Client: The target is a DinB family protein from Bacteroidota, with this sequence: MEIKSIAKFIKYYMQSRAITNAVICVIPPDKMDWSYQPGKFTIADLIRHIAAIEREVFMEVIQGNKPAYKGCRKEGAADYEEVMSYFKQLHKESIEILSGIRDENLENEVTTLDGKTTTMGNFLRALIVHEVHHRAVLCLYLNLLGVSTPPVIGLMEEQVIEVSK

The starting minibinder is: SDSDALKDPAFVRVLKIVYAGDLSDLDPETGAKFYAFLVFGNEEDPELDRALVKHFSEKYSPEDTEAFKKFLKWYRRQ

Consultant: Every structure and binding change here is a computational prediction, not a measurement.

Client: What does Y35R do, in the binder's third helix?

Consultant: Predicted affinity stays about the same. Tyr35 lies against the target's Ile19 and Ala22, while arginine keeps only Ala22, and binder Tyr19 loses a hydrogen bond to target Arg17. These losses appear tolerable, but with nothing gained, the starting design remains the parent sequence.

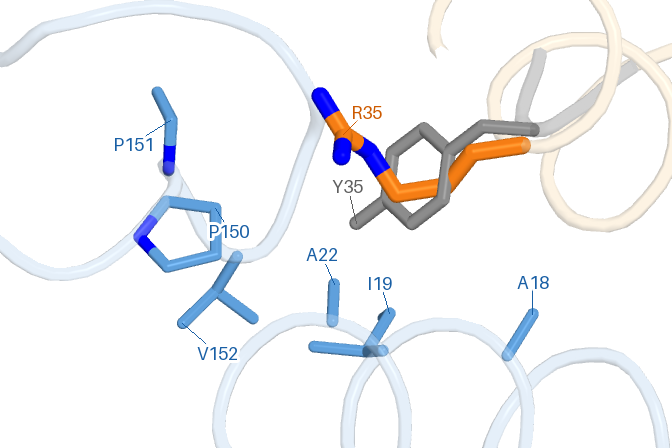
Y35R, with the old side chain in gray, the new one in orange and target residues, including Ala18, Ile19 and Ala22, in blue. Throughout, dashed lines are the polar contacts of just the one model drawn; a bond that most other predictions lack is treated as absent in the text.

Client: And W74V, in the fifth helix?

Consultant: Predicted affinity decreases sharply, so tryptophan stays. Trp74 covers the target's Ala7 and Ile10, whereas the valine mutant cannot be placed reliably on the target. Valine is hydrophobic too, but probably too small to replace the broad indole ring.

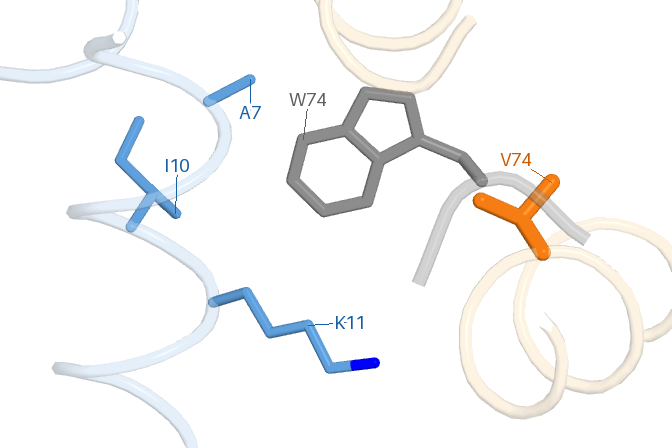
W74V beside target Ala7, Ile10 and Lys11.

Client: What about V12I, in the second helix?

Consultant: There is no real change in predicted affinity, and the parent sequence keeps valine. Val12 rests against target Glu96 and Ser99, which isoleucine only grazes, while binder Tyr35 picks up target Ala18. The extra carbon seems to find no useful role.

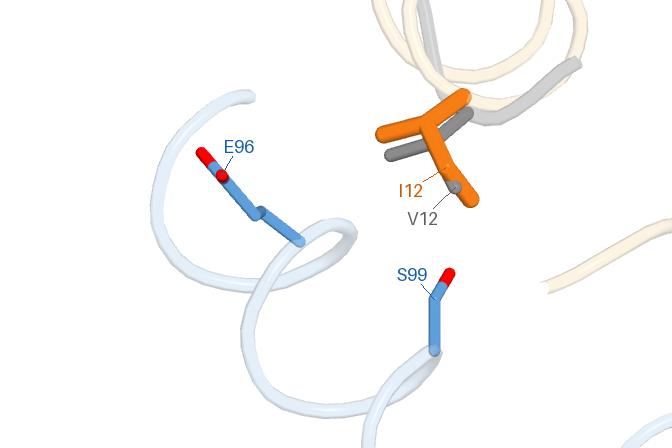
V12I with target Glu96 and Ser99.

Client: Back at binder position 74, how does W74E fare?

Consultant: It brings a large decrease in predicted affinity and is dropped. Again no dependable bound structure emerges, so there are no new contacts to describe. Since both a charged and a small hydrophobic replacement do badly, losing the ring over target Ala7 and Ile10 is the likely common cause.

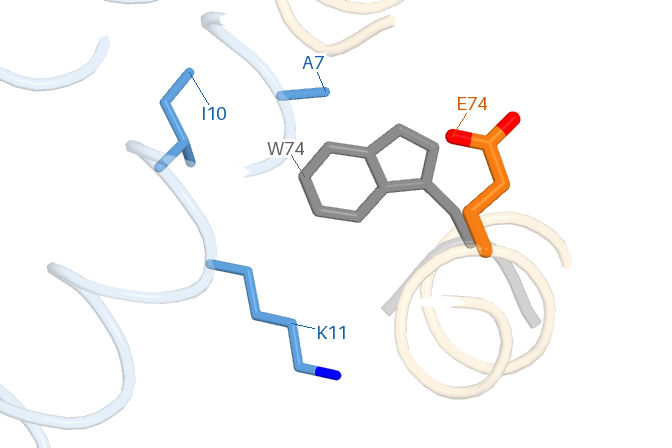
W74E superimposed on the parent's pose, near target Ala7, Ile10 and Lys11.

Client: What happens with V39Y, in the third helix?

Consultant: Predicted affinity decreases, and valine is retained. Both residues touch target Ile19 and hydrogen-bond through their backbone to target Gln15. Tyrosine also reaches target Ile153, but the binder's neighboring Phe40 loses that contact, suggesting that the added ring competes for occupied space.

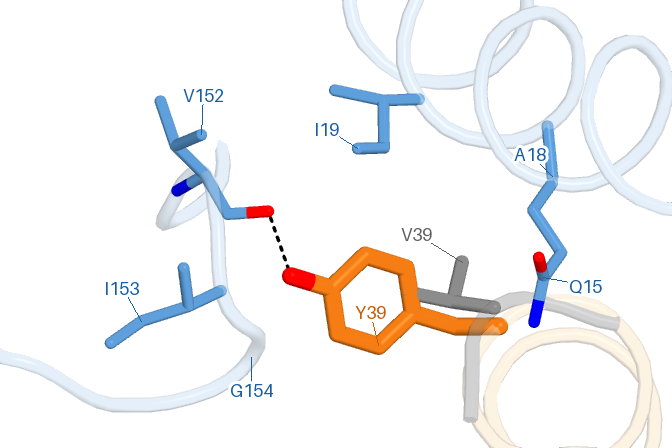
V39Y among target Gln15, Ile19, Ile153 and Gly154.

Client: And V39F, the same ring without the hydroxyl?

Consultant: This mutation also decreases predicted affinity and is set aside. Phenylalanine preserves valine's contacts, yet binder Tyr35 loses target Ile19 and binder Phe40 loses target Ile153. Both aromatics disturb Phe40, which points to bulk as the problem.

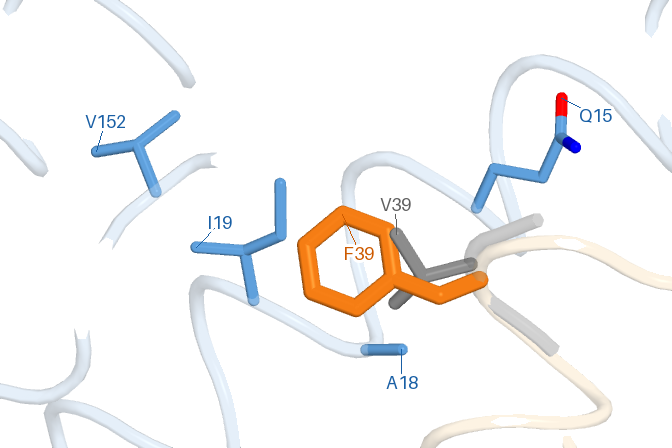
V39F near target Gln15, Ala18, Ile19 and Val152.

Client: What does removing the hydroxyl do in Y35F?

Consultant: Predicted affinity holds roughly steady, so the parent sequence stands. The ring keeps target Ile19 and trades Ala22 for Ala18. Together with the arginine mutant, this suggests that binder position 35 needs neither the hydroxyl nor an aromatic ring.

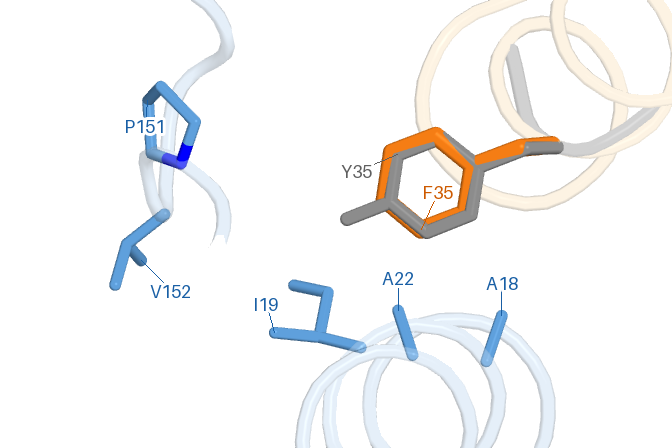
Y35F alongside target Ala18, Ile19 and Ala22.

Client: How about Y19K, in the binder's second helix?

Consultant: Predicted affinity decreases steeply, and the mutation is discarded. Tyr19 hydrogen-bonds to the target's Tyr13, Arg17 and Glu54 and also lies against Met14, His91 and Ile95. Lysine retains most of the packing but loses Glu54 and those hydrogen bonds, bonding instead to target His91 and, through its backbone, Asn21. A long, positively charged side chain may be costly so near target Arg17 and the hydrophobic Met14 and Ile95.

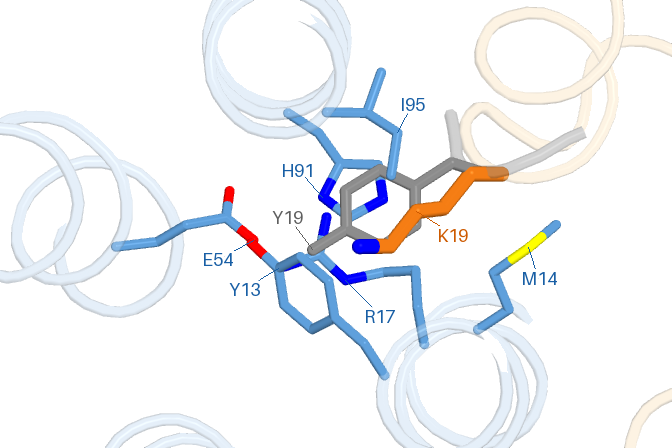
Y19K with target Tyr13, Met14, Arg17, Glu54, His91 and Ile95.

Client: What does L6D do, in the first helix?

Consultant: It leaves predicted affinity essentially unchanged and is not adopted. Leu6 touches target Ile10, while aspartate merely brushes target Ser99, and binder Leu15 loses target Ile95. Apparently this leucine contributes little, since even a charged replacement is tolerated.

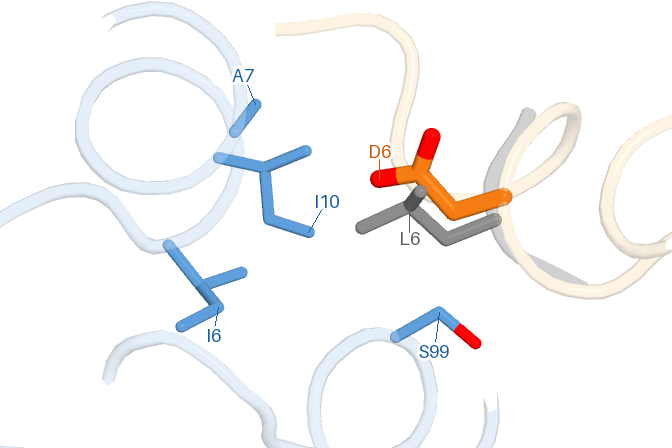
L6D near target Ile6, Ala7, Ile10 and Ser99.

Client: And S3G, in the same helix?

Consultant: Predicted affinity hardly moves, so serine stays. Ser3 makes only glancing contact with target Asp103, and glycine has no consistent partner. In this parent sequence there seems to be little to lose here.

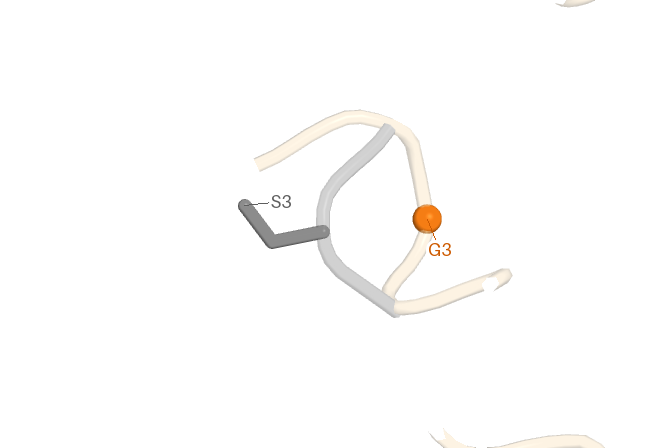
S3G, with the parent binder superimposed on the mutant's pose.

Client: What comes of L15R, in the second helix?

Consultant: A large decrease in predicted affinity rules it out. Leu15 sits against target Met14 and Ile95, a natural match for a hydrophobic side chain. The mutant has no trustworthy bound arrangement, plausibly because this patch cannot accommodate arginine's length and charge.

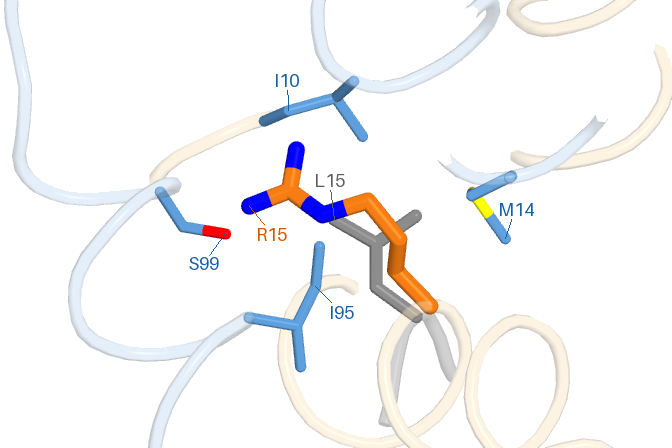
L15R superimposed on the parent's pose, with target Ile10, Met14, Ile95 and Ser99.

Client: Further along that helix, what about A20Q?

Consultant: Predicted affinity decreases, so alanine is kept. Ala20 fits against target Lys88 and Lys92. Glutamine still touches Lys92 and hydrogen-bonds to the backbone of Lys88, but binder Asp22 loses its salt bridge to Lys92, and binder Val12 loses target Glu96. The longer side chain may disrupt more than its new bond repays.

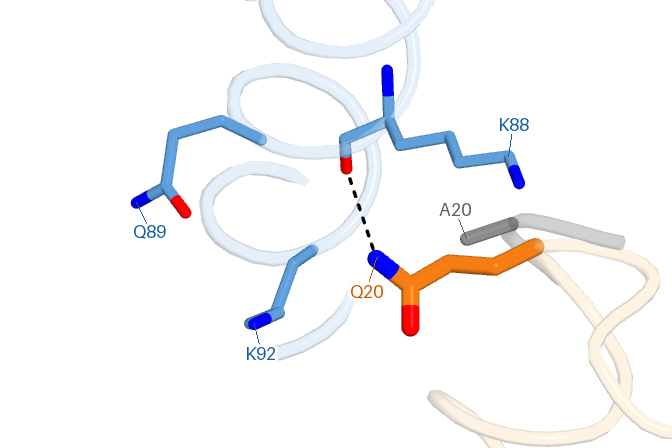
A20Q beside target Lys88, Gln89 and Lys92.

Client: How does Y75A fare, in the fifth helix?

Consultant: Predicted affinity increases, and this mutant becomes the parent sequence. Tyr75 lies against target Lys11 and Met14, with a backbone hydrogen bond to Lys11, whereas alanine makes no lasting contact. The gains appear elsewhere: binder Asp2 forms a salt bridge with Lys11, and binder Ser3 hydrogen-bonds to target Ser5 and the backbone of Ala7. Removing the ring may let the first helix settle onto the target.

The second helix changes partners too. Binder Val12 loses target Glu96, and binder Leu15 loses target Met14. Binder Tyr19 leaves target Tyr13, and now hydrogen-bonds to the backbone of target Ile10 and, through its own backbone, to Asn21.

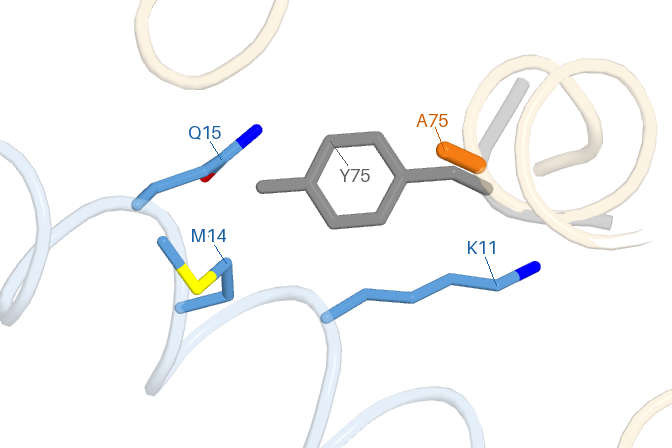
Y75A with target Lys11, Met14 and Gln15.

Client: With Y75A in place, what does Y19W do?

Consultant: It decreases predicted affinity and is not carried forward. Tryptophan keeps tyrosine's packing with target Ile10, Met14 and Ile95 and adds Tyr13, Arg17 and His91, with hydrogen bonds to His91 and the Tyr13 backbone. However, binder Ser3 loses its bond to target Ser5, and binder Leu15 loses target Ile95. The larger ring may gain its contacts at the expense of the overall fit.

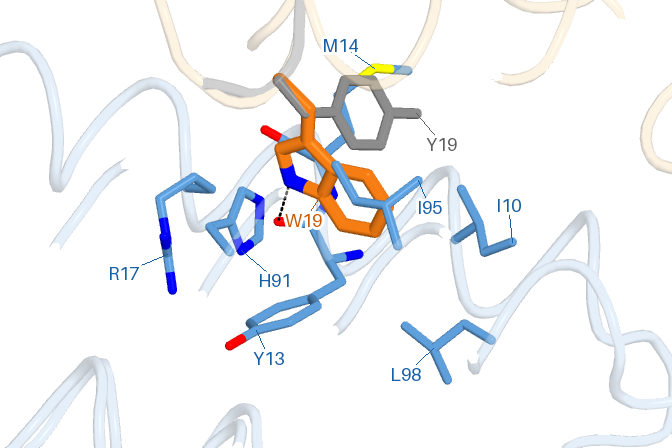
Y19W among target Ile10, Tyr13, Met14, Arg17, His91 and Ile95.

Client: And Y19S, on that same parent sequence?

Consultant: Predicted affinity increases greatly, making this the new parent sequence. Serine gives up target Ile10, keeps Met14, Ile95 and the backbone bond to Asn21, and hydrogen-bonds to His91. Binder Val12 regains target Glu96, while binder Leu15 swaps target Ile95 for Met14.

Lysine and tryptophan also bond to His91, so that bond alone cannot explain the gain. More likely, a small, neutral side chain lets the helix sit better, although the lysine result comes from the earlier parent sequence.

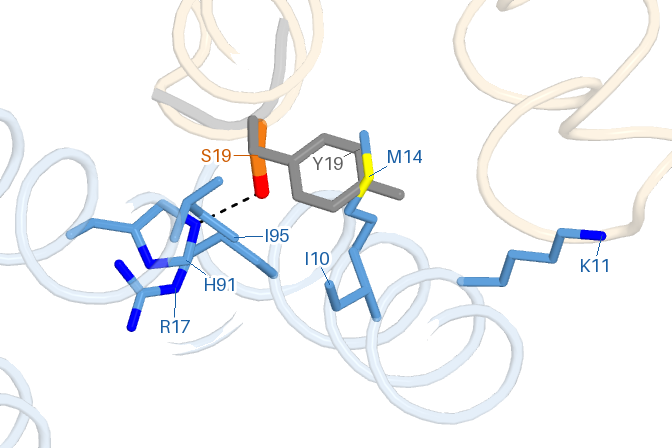
Y19S with target Ile10, Met14, Arg17, His91 and Ile95.

Client: Which design is best overall?

Consultant: Y19S+Y75A, with a confidently modelled interface and a large increase in predicted affinity over the start. Its sequence is: SDSDALKDPAFVRVLKIVSAGDLSDLDPETGAKFYAFLVFGNEEDPELDRALVKHFSEKYSPEDTEAFKKFLKWARRQ

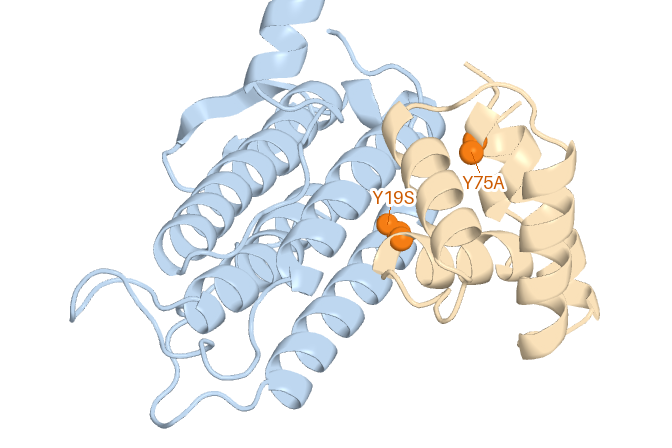
The whole complex, with the target in pale blue, the binder in pale orange and the Y19S+Y75A side chains as orange spheres.

Client: So what does this target want from a binder?

Consultant: The predictions favor a hydrophobic center with polar contacts around it. Binder Leu15, Val18 and Phe71 gather on target Met14, while binder Trp74 covers target Ala7 and Lys11. The mutations argue most strongly for a hydrophobic residue at 15 and a large aromatic at 74. Nearby, binder Leu38, Val39 and Phe40 meet target Ala18, Ile19 and Ile153, respectively.

Salt bridges link binder Asp2 to target Lys11, binder Lys16 to target Glu96, and binder Asp22 to target Lys88 and Lys92, though no mutant tests these binder residues directly.

Elsewhere the predictions favor compact side chains on the binder: alanine at 20 and 75, valine at 39, and serine at 19, whose benefit is seen only alongside Ala75. Positions 3, 6, 12 and 35 tolerate the replacements tried, although S3G predates the hydrogen bonds Ser3 now makes. The predictions argue against charge at 15 or 74, valine at 74, lysine or large rings at 19, and added bulk at 20 or 39, where a bigger residue can cost its neighbors their contacts.